# A nanobody against a cyclophilin-like domain

Let's begin with a tyrosine. It sits on a strand of our target, a cyclophilin-like domain-containing protein from the Terrabacteria group, offering a binder both a ring to lean on and a backbone to pair with. Every structure and binding effect here, however believable, is computed rather than measured.

The target: MVIEIKADGIWFHGSNIVLSELREGSTITQWKELAEAFSHQPTILGYDDNGNISHNGKEKGYLYIIDEPVEIGKDIYQHPRTTMDENAEFLINRPLKVKLIEEL

Our starting nanobody: AVQLQASGGGFVQPGGSLRLSCAASGFTFSDYAMGWFRQAPGKEREFVSYITAIDLITYYADSVKGRFTISRDNSKNTVYLQMNSLRAEDTATYYCAKLDVEEYEGTEVLYAYWGQGTQVTVSS

Modelled complex:
């Protein structure tokens, strides 16, 4: 699967808790459906070459976006031990502000 | 590119047996857990079994315990699923998966990448 990162793209984070800030080391993605899946707290998550996601998460989820400018290589970086395709997951290098955009 | 090709499906009567194989390429096979998932028409894909990379510990869904056995041969980059005592409810497309564990918000998550599946049909 090929994932392209857009310079002006939106960065998402999914969680089962209410947040105003992500702590250093949190996972973010421009792949909205991946963040949505994670918000439900799965213990198993899978995907195929077309980007279709299947997961077993059942908790109420919250979808956030990063609410401040970020720079790849400074504020965020590729997840060095991701099990997914390149560009699927990034880690944050400092706390970042978030805005809740959807309850799931 | 990671490639997973499941094979060995077919038609079988209830109580029968089948052995599925999955040939893997594009990654260091012996470093990753491998598994099987299945999907019946109109249903969500569900976990069947997985086997760890290092200590070869096996895990099974309750619905298949005692009937299915997962194994792997690292010299052939292949994972197997021996399916015995098959039932009609085992009818599904079976998918081989490359697996790893990744932490998300303090919780371990089993990540699965799936290849193409093989059809298993259990019918009298």
């Amino acid at each position: 699967m090929v994932i392209e990162i857009k310079a002006d793209g939106i960065w998402f984070h999914g969680s089962n808790i209410v947040l105003s800030e992500l702590r250093e080391g949190s996972t973010i993605t421009q792949w909205k459906e991946l963040a949505e899946a994670f918000s439900h707290q799965p213990t198993i998550l899978g995907y195929d070459d077309n980007g279709n996601i299947s997961h077993n998460g059942k908790e109420k989820g919250y979808l956030y976006i990063i609410d401040e400018p970020v720079e790849i290589g400074k504020d965020i970086y590729q997840h060095p031990r991701t099990t997914m395709d390149e560009n699927a997951e990034f880690l944050i290098n400092r706390p970042l502000k978030v805005k809740l955009i959807e309850e799931l | 590119a990671v490639q997973l090709q499941a094979s060995g499906g077919g038609f079988v009567q209830p109580g029968g047996s089948l052995r599925l194989s999955c040939a893997a390429s594009g990654f260091t096979f012996s470093d990753y857990a491998m598994g099987w998932f299945r999907q019946a028409p109109g249903k969500e894909r569900e976990f069947v079994s997985y086997i760890t990379a290092i200590d070869l510990i096996t895990y099974y869904a309750d619905s298949v315990k005692g009937r299915f056995t997962i194994s792997r041969d690292n010299s052939k980059n292949t994972v197997y699923l021996q399916m015995n005592s098959l039932r009609a409810e085992d009818t599904a497309t079976y998918y081989c998966a490359k697996l790893d564990v990744e932490e998300y918000e303090g919780t371990e998550v089993l990540y699965a990448y799936w290849g193409q599946g093989t059809q298993v049909t259990v019918s009298s």

Numbering each chain sequentially, that tyrosine is target Y47. The binder's L110 and A112, in the CDR3 loop, and its framework W114 make backbone hydrogen bonds along target T43, L45 and Y47. Earlier in CDR3, binder E102 reaches target T83, and binder Y104 lies against target T27 and F38.

## 1. Y113P

Introducing Y113P into the binder sharply lowers its predicted affinity. This CDR3 tyrosine rests on target Y47 and hydrogen-bonds to target D49. The mutant cannot be placed reliably, so we can only infer the cause: proline gives up the aromatic ring and hydroxyl, and may distort the paired backbone on either side.

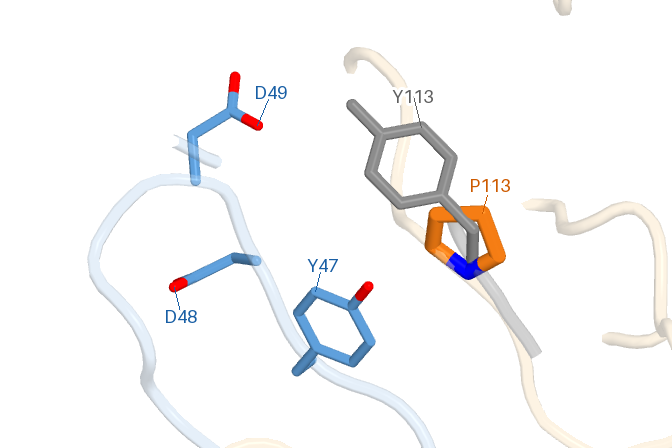
Binder Y113P beside target Y47, D48 and D49, with the old side chain gray, the new one orange and target residues blue. These views use one predicted model apiece and draw its polar contacts as dashes; some don't hold up in repeat predictions, and the text doesn't count them.

## 2. D100G

What D100G produces is tighter predicted binding. The CDR3 aspartate sits against target T83, which glycine only grazes. Why would less contact help? Perhaps shedding the charge, or freeing the backbone, lets the loop settle. We carry this edit forward.

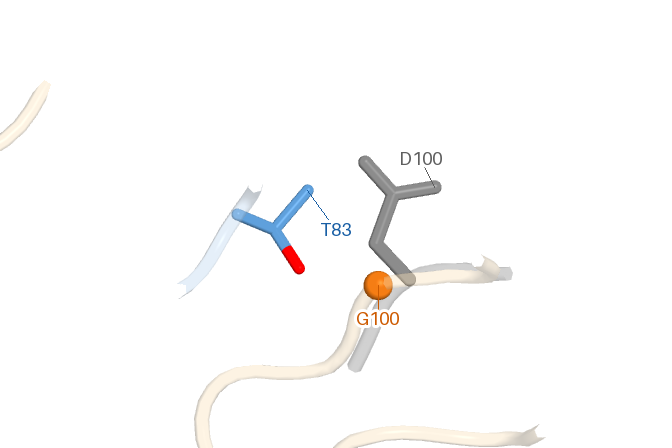
Binder D100G beside target T83.

## 3. Y104R

The Y104R mutant is predicted to be a weaker binder than the best design so far. Tyrosine lies against target T27 and F38 and hydrogen-bonds to the backbone of G14. Arginine keeps only F38, and neighbouring binder E105 loses hydrogen bonds to target H13 and S15. A flexible, charged chain seems a poor substitute for the flat ring.

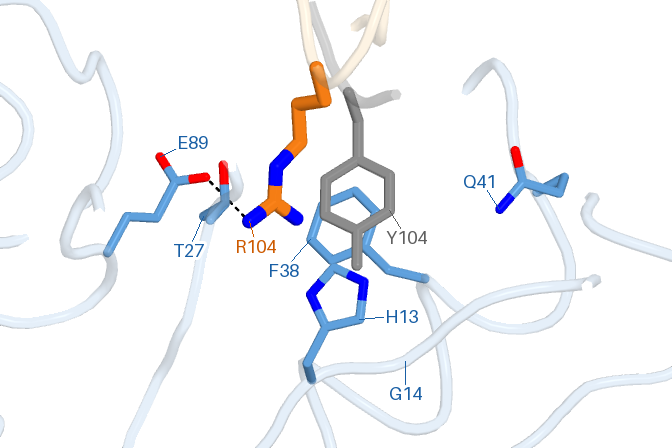
Binder Y104R among target H13, G14, T27, F38, Q41 and E89.

## 4. G100E

Applied to the best design so far, G100E is expected to disfavor binding. Glutamate restores packing against target T83, while binder E105 loses its packing against target S15. Both acids now trail glycine, suggesting that their charge or bulk costs more than this contact repays.

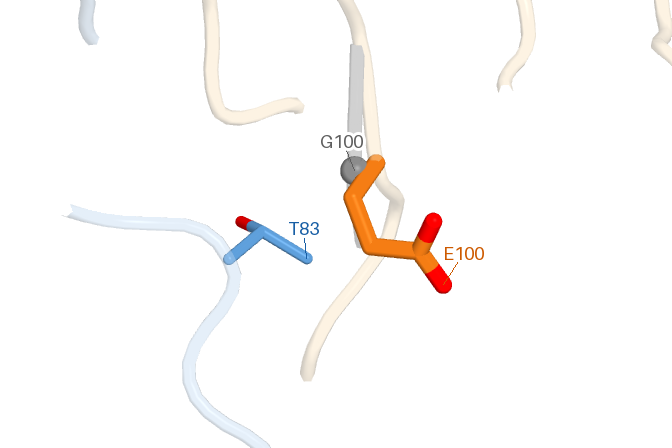
Binder G100E next to target T83.

## 5. K98L

With K98L, the binder's predicted affinity ranks far below that of the best design so far. This lysine, at the base of CDR3, only brushes target T83, and leucine makes no lasting contact. The contacts don't explain so large a drop.

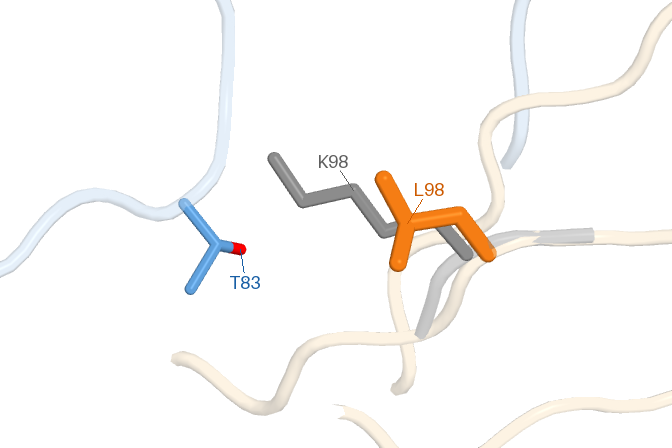
Binder K98L near target T83.

## 6. Y104D

Introducing Y104D greatly lowers the computed affinity. Aspartate loses the tyrosine's hold on target G14 and T27 and scarcely reaches F38, while binder E105 loses hydrogen bonds to target S15 and Q41. With either charge faring worse here, the ring and its hydroxyl are probably what this patch prefers.

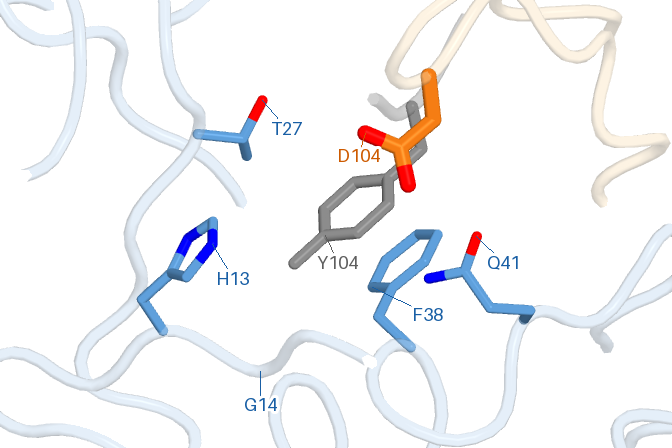
Binder Y104D among target H13, G14, T27, F38 and Q41.

## 7. L110Y

What L110Y produces is weaker modelled binding. The backbone hydrogen bonds to target T43 and L45 survive, but leucine's packing against target I44 goes, as does that of binder Y113 against target D48. A branched aliphatic side chain presumably nestles against isoleucine better than this larger, rigid ring.

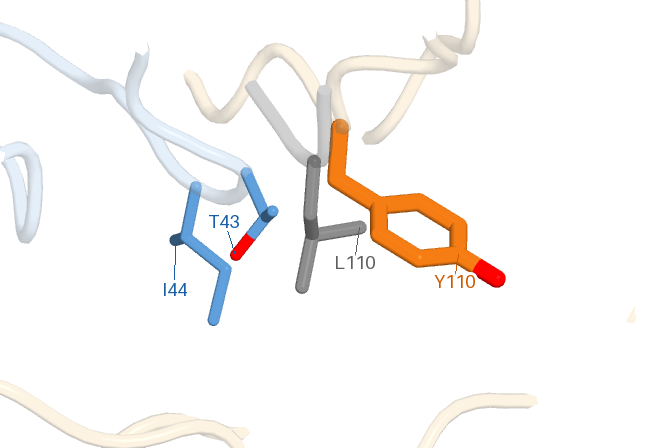
Binder L110Y beside target T43 and I44.

## 8. K98S

The K98S mutant is predicted to bind far more weakly than the best design so far. Serine loses only a glancing touch on target T83, again too little to explain the result. Since greasy and small polar replacements both suffer, lysine may support the shape or charge balance of this acidic loop.

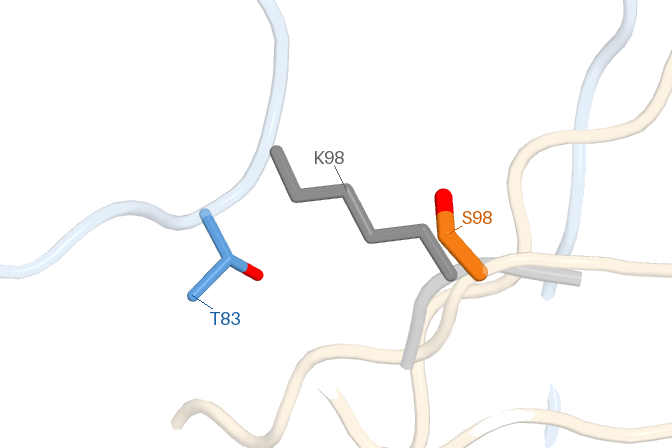
Binder K98S near target T83.

## 9. V101I, E108L and Y111G

Applied together to the best design so far, V101I, E108L and Y111G favor predicted binding. All lie in CDR3. Isoleucine just reaches target T83, where valine had no stable contact. Leucine gives up glutamate's faint touch on target T43. Glycine drops the tyrosine's packing against target M84 and merely skims L45.

Now look at the neighbours. Binder E102 settles against target M84, and binder E105 trades its hydrogen bonds to target H13 and S15 for packing against H13 and S26. The loop may be reseating itself, though we can't credit any single edit. We keep all three.

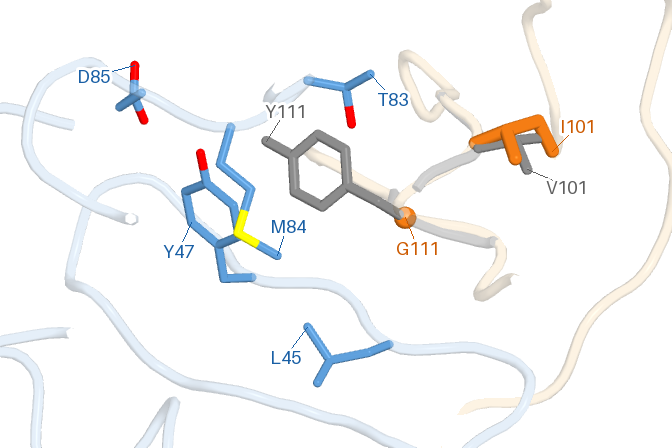
Binder Y111G and V101I with target L45, Y47, T83, M84 and D85.

## 10. L56G

With L56G, the binder ranks alongside the best design so far in predicted binding. Neither residue at this CDR2 position holds a contact with the target, which probably accounts for the indifference. Leucine stays.

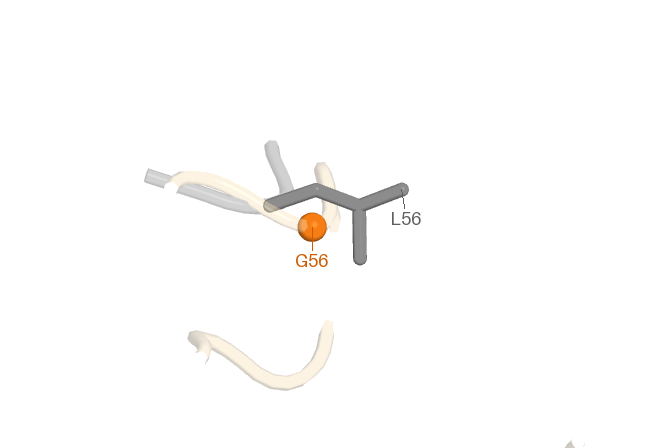
Binder L56G, with no target residue close enough to draw.

## 11. I57T, G100D and E102R

Introducing I57T, G100D and E102R steeply lowers the expected affinity. Binder position 57, in CDR2, has no lasting target contact either way. The restored aspartate touches and hydrogen-bonds to target T83. Arginine stays against target M84 and turns a like-charge encounter with E89 into a salt bridge, but loses glutamate's hydrogen bonds to T83. Binder E105 also slips off target S26. We can't apportion the blame, but notice that a new salt bridge doesn't guarantee a gain.

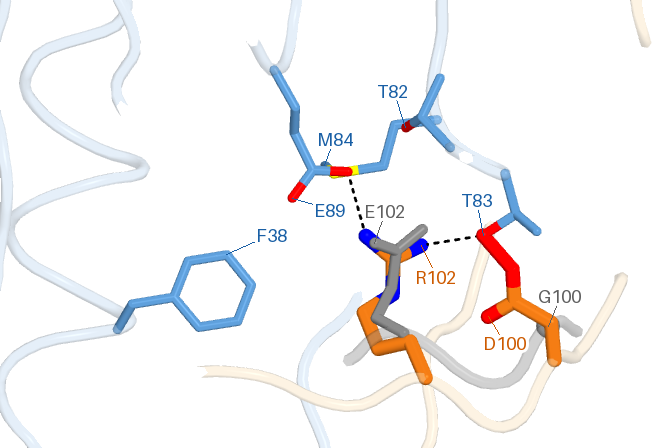
Binder E102R and G100D with target F38, T82, T83, M84 and E89.

## 12. E102Y

What E102Y produces is tighter computed binding. Glutamate hydrogen-bonds to target T83 but sits close to the negative E89. Tyrosine gives up those bonds, removes the charge and spreads across target L45, Y47, T83 and M84, a largely hydrophobic surface that plausibly suits a ring. On either side, the backbones of binder I101 and E103 gain hydrogen bonds to target T83 and H79 respectively, although binder W114 loses contact with target D48. We carry the tyrosine forward.

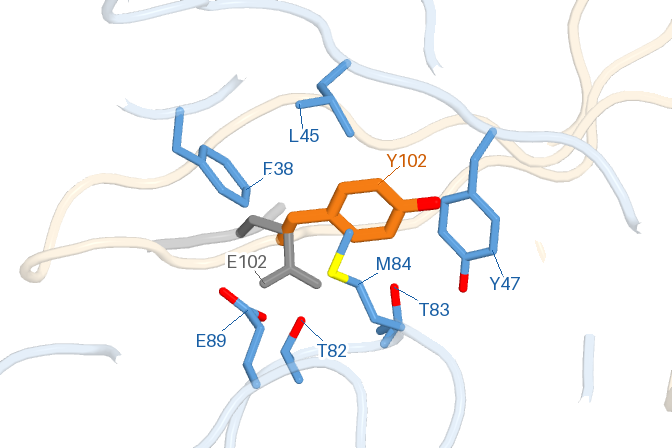
Binder E102Y among target F38, L45, Y47, T82, T83, M84 and E89.

## 13. L56G, I101P and A112V

The mutant carrying L56G, I101P and A112V is a much weaker predicted binder than the best design so far. Proline has no amide hydrogen, and backbone pairing with target T83 disappears, though another hydrogen bond to it remains. Valine preserves the pairing with target L45 and Y47. Elsewhere, binder F37 and Y104 lose packing against target I44 and G14, and binder E44 loses its salt bridge to target K58. L56G, still out of contact, was about neutral alone, so suspicion falls on the CDR3 edits.

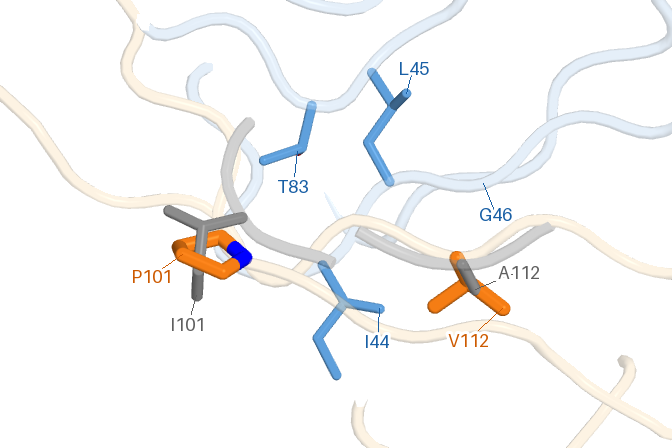
Binder A112V and I101P with target I44, L45, G46 and T83.

## 14. G100H, E103L and E105V

Applied to the best design so far, G100H, E103L and E105V strongly disfavor modelled binding. Beforehand, binder E103 and E105 form salt bridges with target R81 and R23, and E105 also hydrogen-bonds to target S26 and T27. No trustworthy arrangement emerges for the mutant. Hydrophobic replacements cannot make those bridges, and histidine adds bulk near target T83; any of these might contribute.

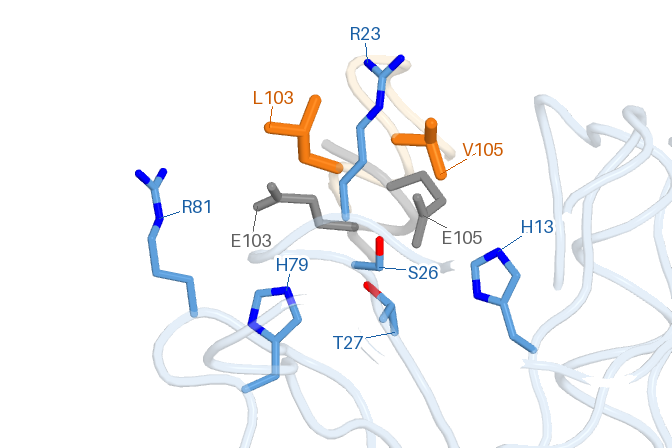
Binder E105V and E103L with target H13, R23, S26, T27, H79 and R81.

## 15. G100L, Y102R and L110P

With G100L, Y102R and L110P, expected binding falls far below that of the best design so far. The new contacts are too uncertain to read. Leucine may crowd the loop beside target T83, arginine replaces the ring lying on target L45 and M84, and proline could disrupt backbone pairing with target T43 and L45.

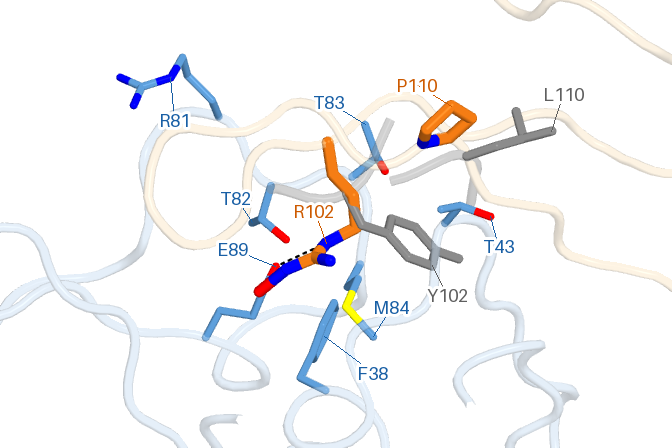
Binder Y102R and L110P with target F38, T43, R81, T82, T83, M84 and E89.

## 16. E105Q, L110W and Y113N

Introducing E105Q, L110W and Y113N greatly lowers predicted affinity, and leaves the binder's placement unresolved. Glutamine lacks the charge that pairs with target R23, tryptophan may be too large where leucine meets target I44, and asparagine is unlikely to cover target Y47, D48 and D49 as tyrosine does. These effects can't be separated.

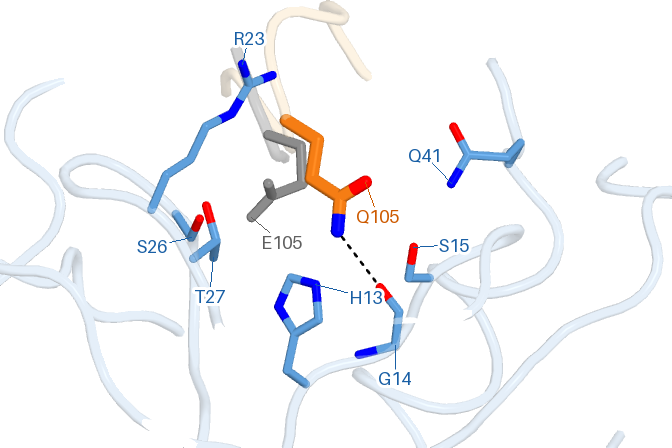
Binder E105Q among target H13, G14, S15, R23, S26, T27 and Q41.

## What this target wants

The best design overall carries D100G, V101I, E102Y, E108L and Y111G. It is predicted to bind far better than the start, with a confidently modelled interface.

Its sequence: AVQLQASGGGFVQPGGSLRLSCAASGFTFSDYAMGWFRQAPGKEREFVSYITAIDLITYYADSVKGRFTISRDNSKNTVYLQMNSLRAEDTATYYCAKLGIYEYEGTLVLGAYWGQGTQVTVSS

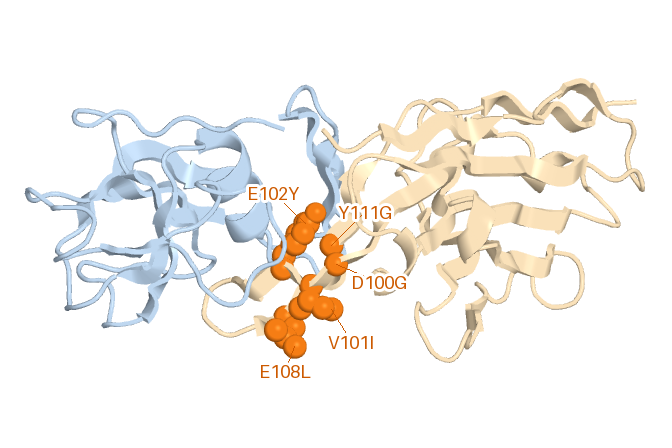
The whole final complex, with the target pale blue, the binder pale orange and side chains that differ from the start as orange spheres.

So what should you take away? The predictions favor a binder whose L110, A112 and W114 pair with the target backbone from T43 to Y47, with that leucine against target I44. They favor tyrosines at binder 102, against target L45 and M84; at 104, against target T27 and F38; and at 113, against target Y47. Binder E103 and E105 meet the target's arginines, although neither is tested alone.

They also favor glycine over an acid at binder 100, and lysine at 98 despite its slight contact. What they discourage in the binder is charge at 102 or 104, a bulky ring at 110, and proline in or beside the stretches that pair with the target's backbone.